# Side-chain replacements in an antibody against a clostridial NUMOD4 protein

The surface covered by the antibody was rich in positive charge, with arginines and lysines lying beside exposed aromatic rings on a set of strands and adjoining loops. It belonged to a NUMOD4 domain-containing protein from Clostridium, and the binder was an Fv, the paired variable domains VH and VL. All structures were modeled, and every effect on binding is a computed estimate that no experiment has checked.

Target sequence: MLLKIPGYNNYFLSDDGRVFNKDMKELKLRQFKNTSYVRLSKDGIRKTLSVNKLLFDIYNLQETHLPLGDDEIGVRYNYSHYFFTNKLRCYNVKTRRFLKPIIRNDYISYSLCINKRKTVVYPLNYLRSFFKEDNLCV

Starting Fv: VH: EVQLVESGGGLVQPGGSLRLSCAASGFDFEDYDMDWVRQAPGKGLEWVADVDPYDDSKIYNQRFKGRFTLSVDRSKNTLYLQMNSLRAEDTAVYYCARSVVALNFMDYWGQGTLVTVSS VL: DIQMTQSPSSLSASVGDRVTITCKASQDISSNLAWYQQKPGKAPKLLIYSASDLETGVPSRFSGSGSGTDFTLTISSLQPEDFATYYCQQQSKRPYTFGQGTKVEIK

Computed backbone of the complex, before any changes:
């Protein structure tokens, strides 16, 4: 999943911390100790941003509160309060409950309520694009 | 093993030009910013400019009014400072330094090269 | 430009003394400050980055503190090799300006 970096119309951040330009070229990250930085251009001016801070601000990746099993990994669905897991479960952080799946023709889906709108989402399609790093955009 | 070796300093007349070089070794040249910092005799330190060798982006101290130009040769791991229209106040030791991206402090410095601008 | 003002401009101290050097920024620079040591005829050497982080290989008698506009470099027990000039540098906004320096002399 790629999301636009606020204030930087030509740049996108993945939920695993990779940064891409508008041509879908992955940018080189600069390391110092345990911190990653990316250099962007805004109106011809060089800007350097912390990738860890961007992940927090854009994706709000705080997985310490998820009641997942030992081998279970959660991925947030967009900017929502829902997480999908690699076991095709859906967790609602606001209600602190796993949703009941909708099973139809051997497909698993969930009815999510985001901004007071109900949307049916297929976790496998979402997770497949997350795990295909080189094909996430374009 | 990080080494920065400046060269090209010397005596030059006012209005003249000089090109300084900085040969870098012991690190990946494209992973850091490269800076020039100068120090007039008996004076403090003054930041001149930096360049990111990865994307060739350059930023200059406006005090030099476009008289100084940075360039890099990635195949030689070498940073250059072209100085034009030199003035007596440009007399200084010129240091090449490596700076950490985002934090902008200079963790390795060369030995410096002396530029003397005198009639 | 952000002006950096060091205090004192020079000081005399004996081996074993606690030495404190201050640096004041003309505007808030958060923790974006580095300290350098320079001996005569040598290039500056990094001591402290990000106001309080000790560079690798720098003795633990050096410490940095402060944020915002007021910063301090402390040498807890001065050694013979510490007689030098010390510079602060703000790392917040180009041009990355330096303080005027503080010369630490033996007396």

Numbering runs sequentially along each chain. Antibody residues are marked VH or VL, and unmarked residues belong to the target.

At the start, VH aspartates formed salt bridges with Lys28, Arg30, Arg39 and Arg46. Nonpolar side chains of CDR-H3 rested against Phe32, Tyr37 and Thr48, as well as Arg30 and Arg39. Each round was compared with the working design, the best one up to that point.

## Round 1: VL R94Q

The replacement VL R94Q was predicted to strengthen binding. In CDR-L3, VL Arg94 had held a positive charge close to Arg39 and Arg46. The neutral glutamine made no persistent contact with the target, so the benefit probably came from relieving repulsion. This variant became the working design.

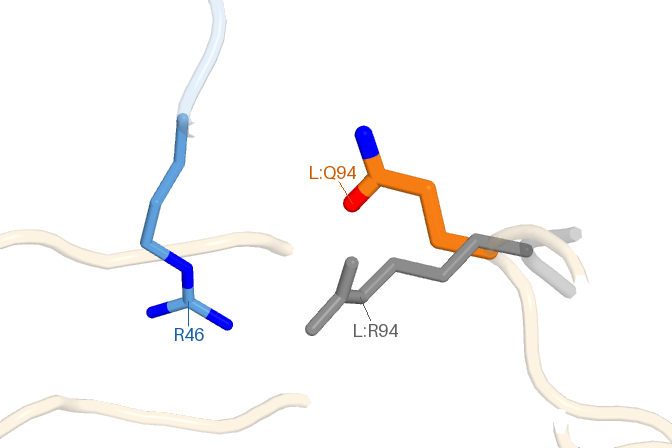
VL R94Q near Arg46, with the old side chain gray, the new one orange and target residues blue. These views use one predicted model apiece and draw its polar contacts as dashes; the text follows the consensus of the predictions, so the two can differ.

## Round 2: VH V100I

VH V100I left predicted binding essentially unchanged. Valine and isoleucine both lay against Phe32 from this CDR-H3 position. Both are nonpolar and branched at the beta carbon, and the extra carbon apparently added little to the fit. Valine was retained.

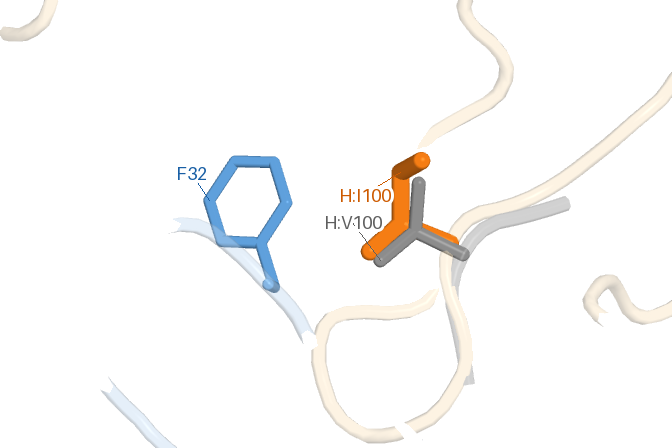
VH V100I beside Phe32.

## Round 3: VH Y54L/VL Q91L

Together, VH Y54L/VL Q91L were computed to be favorable. In CDR-H2, VH Leu54 lay against Lys28 and Arg30 as the tyrosine had, a reasonable setting for leucine because both basic side chains have hydrocarbon stems. Neither glutamine nor leucine at VL 91 engaged the target consistently. Elsewhere, VH Asp28 gained a salt bridge with Lys28. The gain could not be assigned to either replacement alone, and both entered the working design.

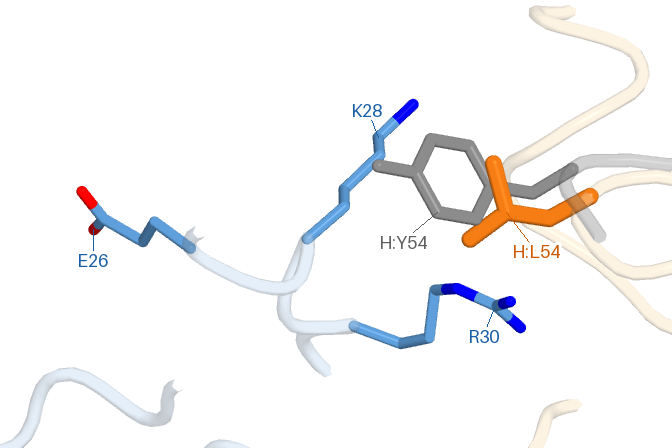
VH Y54L with Glu26, Lys28 and Arg30.

## Round 4: VH S57Y

Stronger binding was predicted for VH S57Y. Although VH Ser57 of CDR-H2 had hydrogen-bonded to Arg46 in the starting model, by now it only grazed Arg39 and Arg46. The tyrosine settled against Arg46, plausibly helping because an aromatic face offers arginine a broad surface and cation–π attraction.

The surroundings also shifted. Arg46 traded its salt bridge with VH Asp50 for one with VH Asp52 and lost contact with VH Ile59, while VH Val101 came to rest against Arg39. The tyrosine was carried forward.

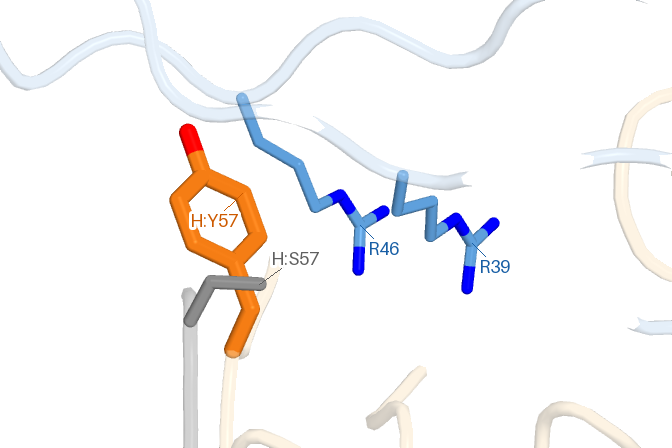
VH S57Y with Arg39 and Arg46.

## Round 5: VH L54G/V101Y

The pair VH L54G/V101Y was predicted to weaken binding greatly. VH Leu54 had contacted Lys28 and Arg30, and VH Val101 in CDR-H3 had contacted Arg30 and Arg39, but the variant could not be placed reliably on the target. Glycine may have removed useful packing, or tyrosine may have been too bulky for the valine's place. Neither replacement was kept.

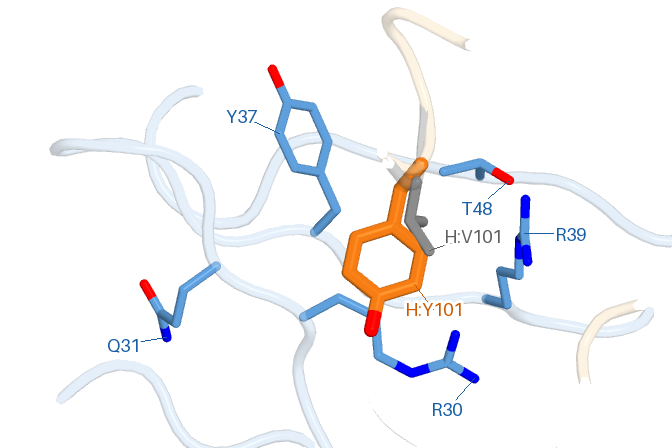
VH V101Y, overlaid on the earlier design's pose, with Arg30, Tyr37 and Arg39.

## Round 6: VH S99A

For VH S99A, the computed effect was negligible. Neither side chain maintained contact with the target from this CDR-H3 position, so removing the hydroxyl appeared to cost the interface nothing. The working design kept serine.

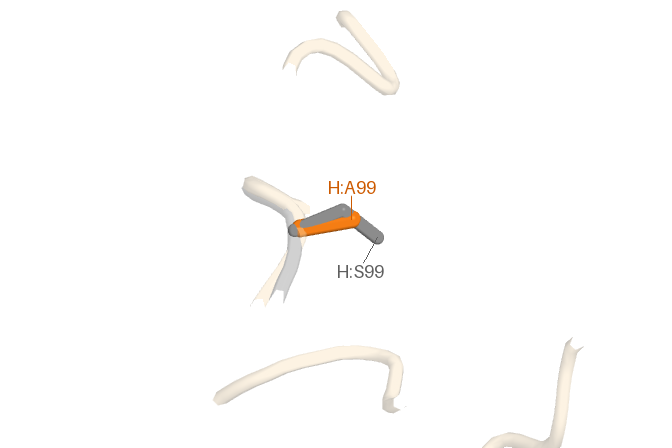
VH S99A, with no target residue near enough to be drawn.

## Round 7: VH Y57E

VH Y57E was computed to be highly unfavorable. In place of the ring's packing against Arg46, glutamate made a salt bridge and a backbone hydrogen bond with that residue. Arg46 also gained salt bridges with VH Asp33 and VH Asp50 while losing that with VH Asp52, and VH Val101 gained a backbone hydrogen bond to Arg39.

These new polar contacts did not explain the outcome. Possibly another carboxylate among the aspartates cost too much in repulsion and lost hydration, or the ring's surface was simply worth more. Tyrosine stayed.

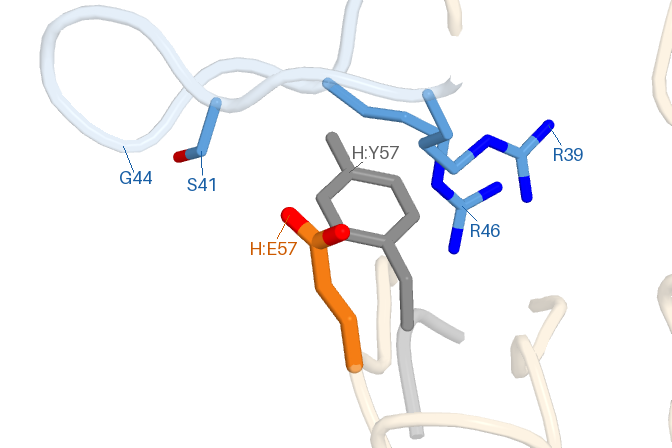
VH Y57E with Arg39, Ser41, Gly44 and Arg46.

## Round 8: VH D52Y

A large loss of binding was predicted for VH D52Y. From CDR-H2, VH Asp52 had formed salt bridges with Arg30, Arg39 and Arg46, and with tyrosine there the model gave no dependable binding orientation. A small anion probably suited this meeting point of positive charges far better than a large neutral ring. The aspartate was retained.

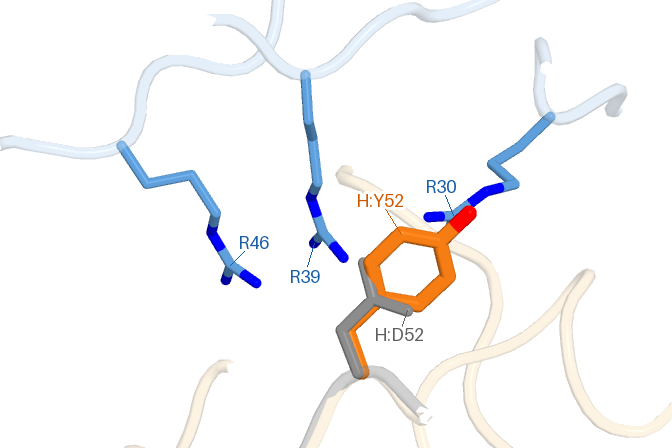
VH D52Y, superimposed on the earlier design's pose, with Arg30, Arg39 and Arg46.

## Round 9: VH A102P

VH A102P was predicted to weaken binding severely. Alanine at this CDR-H3 position had lain against Tyr37, and proline kept that contact while also reaching Thr48. Farther away, VH Glu30 lost its salt bridge with Lys28. These changes hardly accounted for so large an effect, but proline restricts the backbone and lacks an amide hydrogen, so it may have strained the loop. It was not adopted.

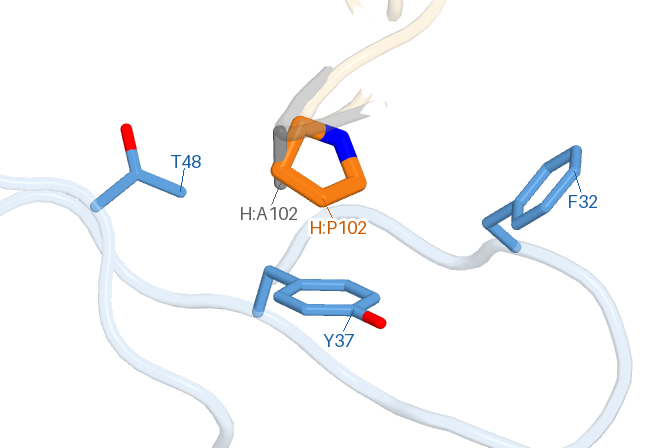
VH A102P with Phe32, Tyr37 and Thr48.

## Round 10: VH V100P/F105L

The CDR-H3 combination VH V100P/F105L was computed to be unfavorable. Proline preserved the valine's contact with Phe32, but leucine did not hold the contact that VH Phe105 had made with the same ring, and VL Tyr49 lost it too. VH Asp31 left Lys28 to lie against Arg30 and Gln31, hydrogen-bonding to the latter's backbone. Thinner coverage of Phe32 was a plausible cause, although an effect of proline could not be excluded. Both replacements were discarded.

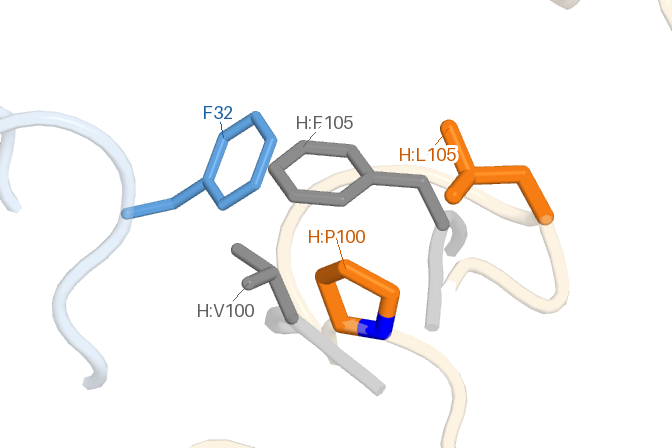
VH V100P/F105L around Phe32.

## Round 11: VL Y49D

Weaker binding was predicted for VL Y49D. The framework residue VL Tyr49 had rested against Phe32, whereas the shorter aspartate only brushed Phe32 and Lys33. It formed no salt bridge with the lysine, so aromatic packing seemed to have been given up for little in return. The working design kept tyrosine.

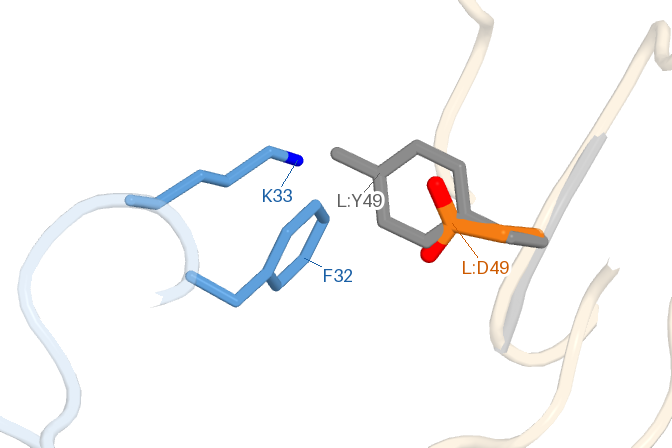
VL Y49D with Phe32 and Lys33, the old binder overlaid on the new pose.

## Round 12: VH D52S/L103Y

VH D52S/L103Y was computed to be strongly unfavorable. Serine removed the charge that had engaged Arg30, Arg39 and Arg46, while tyrosine replaced a CDR-H3 leucine lying against Phe32. No trustworthy bound arrangement emerged. The result agreed with round 8 in suggesting a need for charge at VH 52, but the replacement at VH 103 could also have contributed. Neither was carried forward.

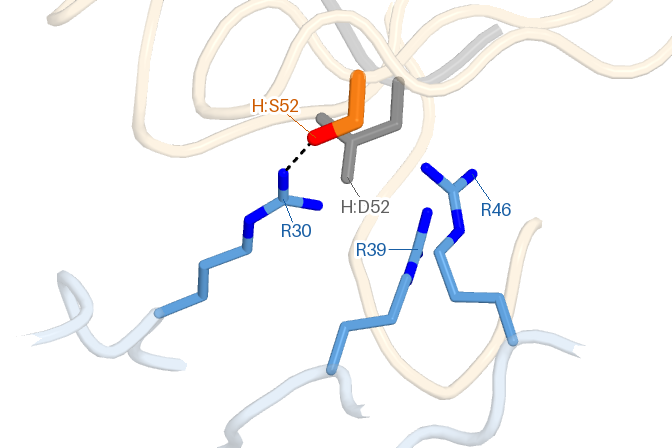
VH D52S with Arg30, Arg39 and Arg46.

## Round 13: VH F105T

On its own, VH F105T was predicted to weaken binding sharply. The phenylalanine had met Phe32, and the small, polar threonine left the position of the antibody uncertain. Together with round 10, this suggested that a large aromatic side chain was valuable here, whether for covering Phe32 or for supporting CDR-H3. Phenylalanine remained.

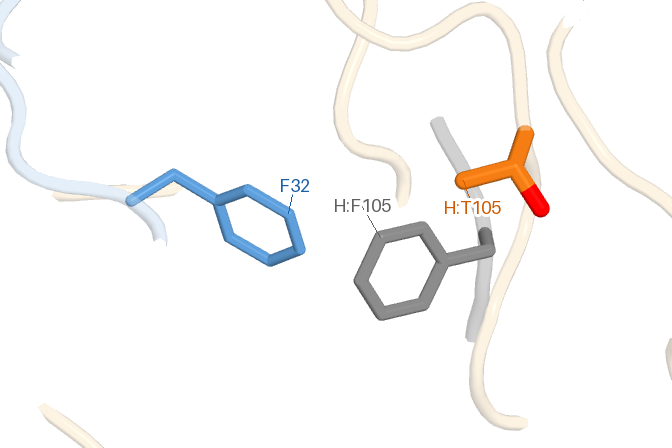
VH F105T beside Phe32.

## Round 14: VH D31S

Predicted binding was about the same with VH D31S. In CDR-H1, the aspartate's salt bridge with Lys28 gave way to glancing contact between serine and both Lys28 and Arg30. The salt bridges from VH Glu30 to Lys28 and from VH Asp52 to Arg46 also disappeared. These particular pairings thus seemed dispensable, perhaps because VH Asp28 and VH Tyr57 still engaged the same target residues. The working design was unchanged.

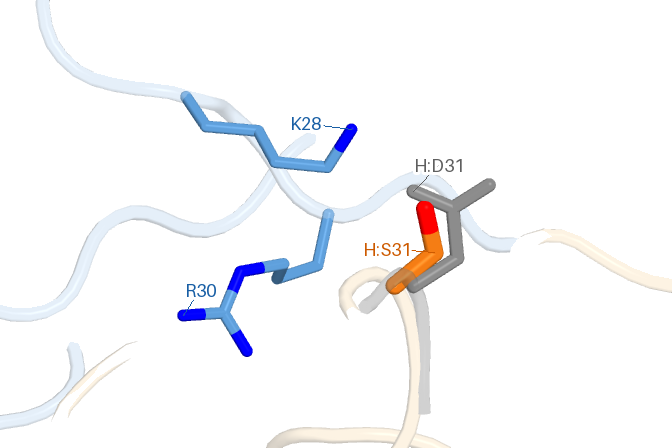
VH D31S with Lys28 and Arg30.

## Round 15: VH D33E

VH D33E was computed to be very unfavorable. Glutamate at this CDR-H1 position preserved the aspartate's salt bridge with Arg39, but VH Val101 lost contact with that arginine, and VH Ala102 picked up Thr48. Because the charge was conserved, length was the likely difficulty: an extra methylene may have disturbed the fit around Arg39. Aspartate was kept.

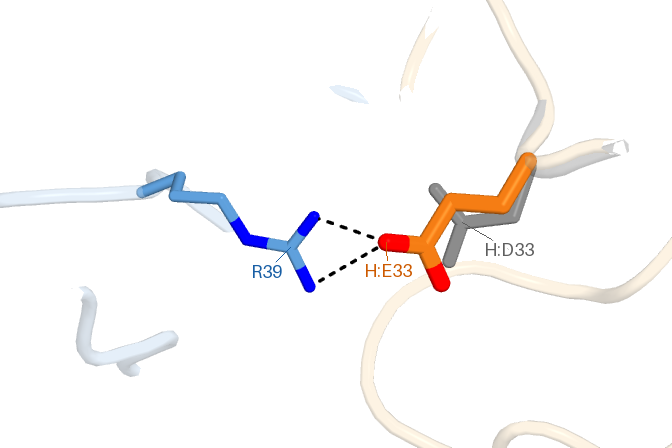
VH D33E beside Arg39.

## Round 16: VH D28Y/V101T

Much weaker binding was predicted for VH D28Y/V101T. Tyrosine in CDR-H1 made no lasting contact in place of the aspartate's salt bridge with Lys28, and VH Glu30 lost its bridge to that lysine as well. Threonine kept the valine's packing against Arg30 and Arg39 and added a hydrogen bond to Arg30, while VH Ala102 gained contact with Thr48. Poorer pairing of Lys28 or the cost of burying a hydroxyl could each have been responsible. The pair was set aside.

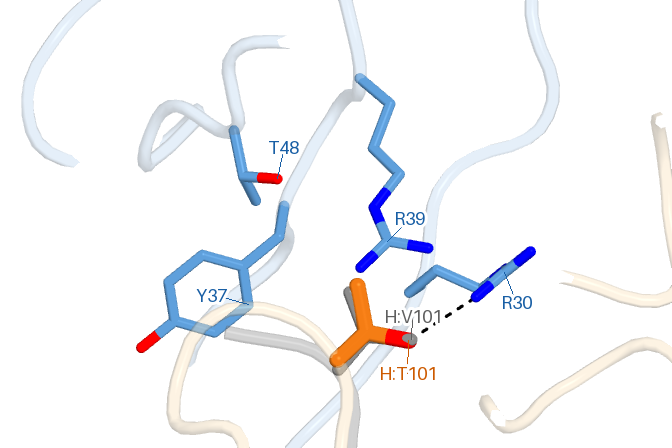
VH V101T with Arg30, Tyr37, Arg39 and Thr48.

## The final design

The best design overall was that of round 4, carrying VH Y54L/S57Y and VL Q91L/R94Q. It was predicted to bind far more strongly than the starting Fv, with moderate confidence in the modeled interface.

Final Fv: VH: EVQLVESGGGLVQPGGSLRLSCAASGFDFEDYDMDWVRQAPGKGLEWVADVDPLDDYKIYNQRFKGRFTLSVDRSKNTLYLQMNSLRAEDTAVYYCARSVVALNFMDYWGQGTLVTVSS VL: DIQMTQSPSSLSASVGDRVTITCKASQDISSNLAWYQQKPGKAPKLLIYSASDLETGVPSRFSGSGSGTDFTLTISSLQPEDFATYYCQQLSKQPYTFGQGTKVEIK

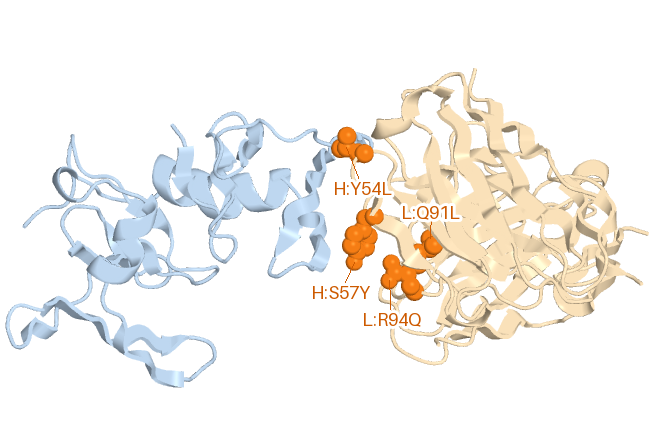
The whole final complex, with the target pale blue, the binder pale orange and side chains that differ from the start as orange spheres.

## What the predictions favored at this surface

Around Arg30, Arg39 and Arg46, the predictions favored short carboxylates at VH 33 and VH 52, an aromatic ring at VH 57 and a neutral side chain at VL 94. Leucine at VH 54 and valine at VH 101 supplied nonpolar packing, though neither was tested in isolation. Lys28 was met by acidic CDR-H1 residues, of which VH Asp31 was replaceable.

Phe32 called for a hydrophobic enclosure, with aromatic rings at VH 105 and VL 49, valine or isoleucine at VH 100, and VH Leu103 alongside. Next to Tyr37, alanine was preferred to proline at VH 102.

The predictions argued against positive charge near the arginines, lengthening VH Asp33, neutralizing VH Asp52, proline at VH 102, and exchanging the contacting aromatic rings for small or acidic side chains. Even on this basic surface, added negative charge was no guarantee of stronger predicted binding.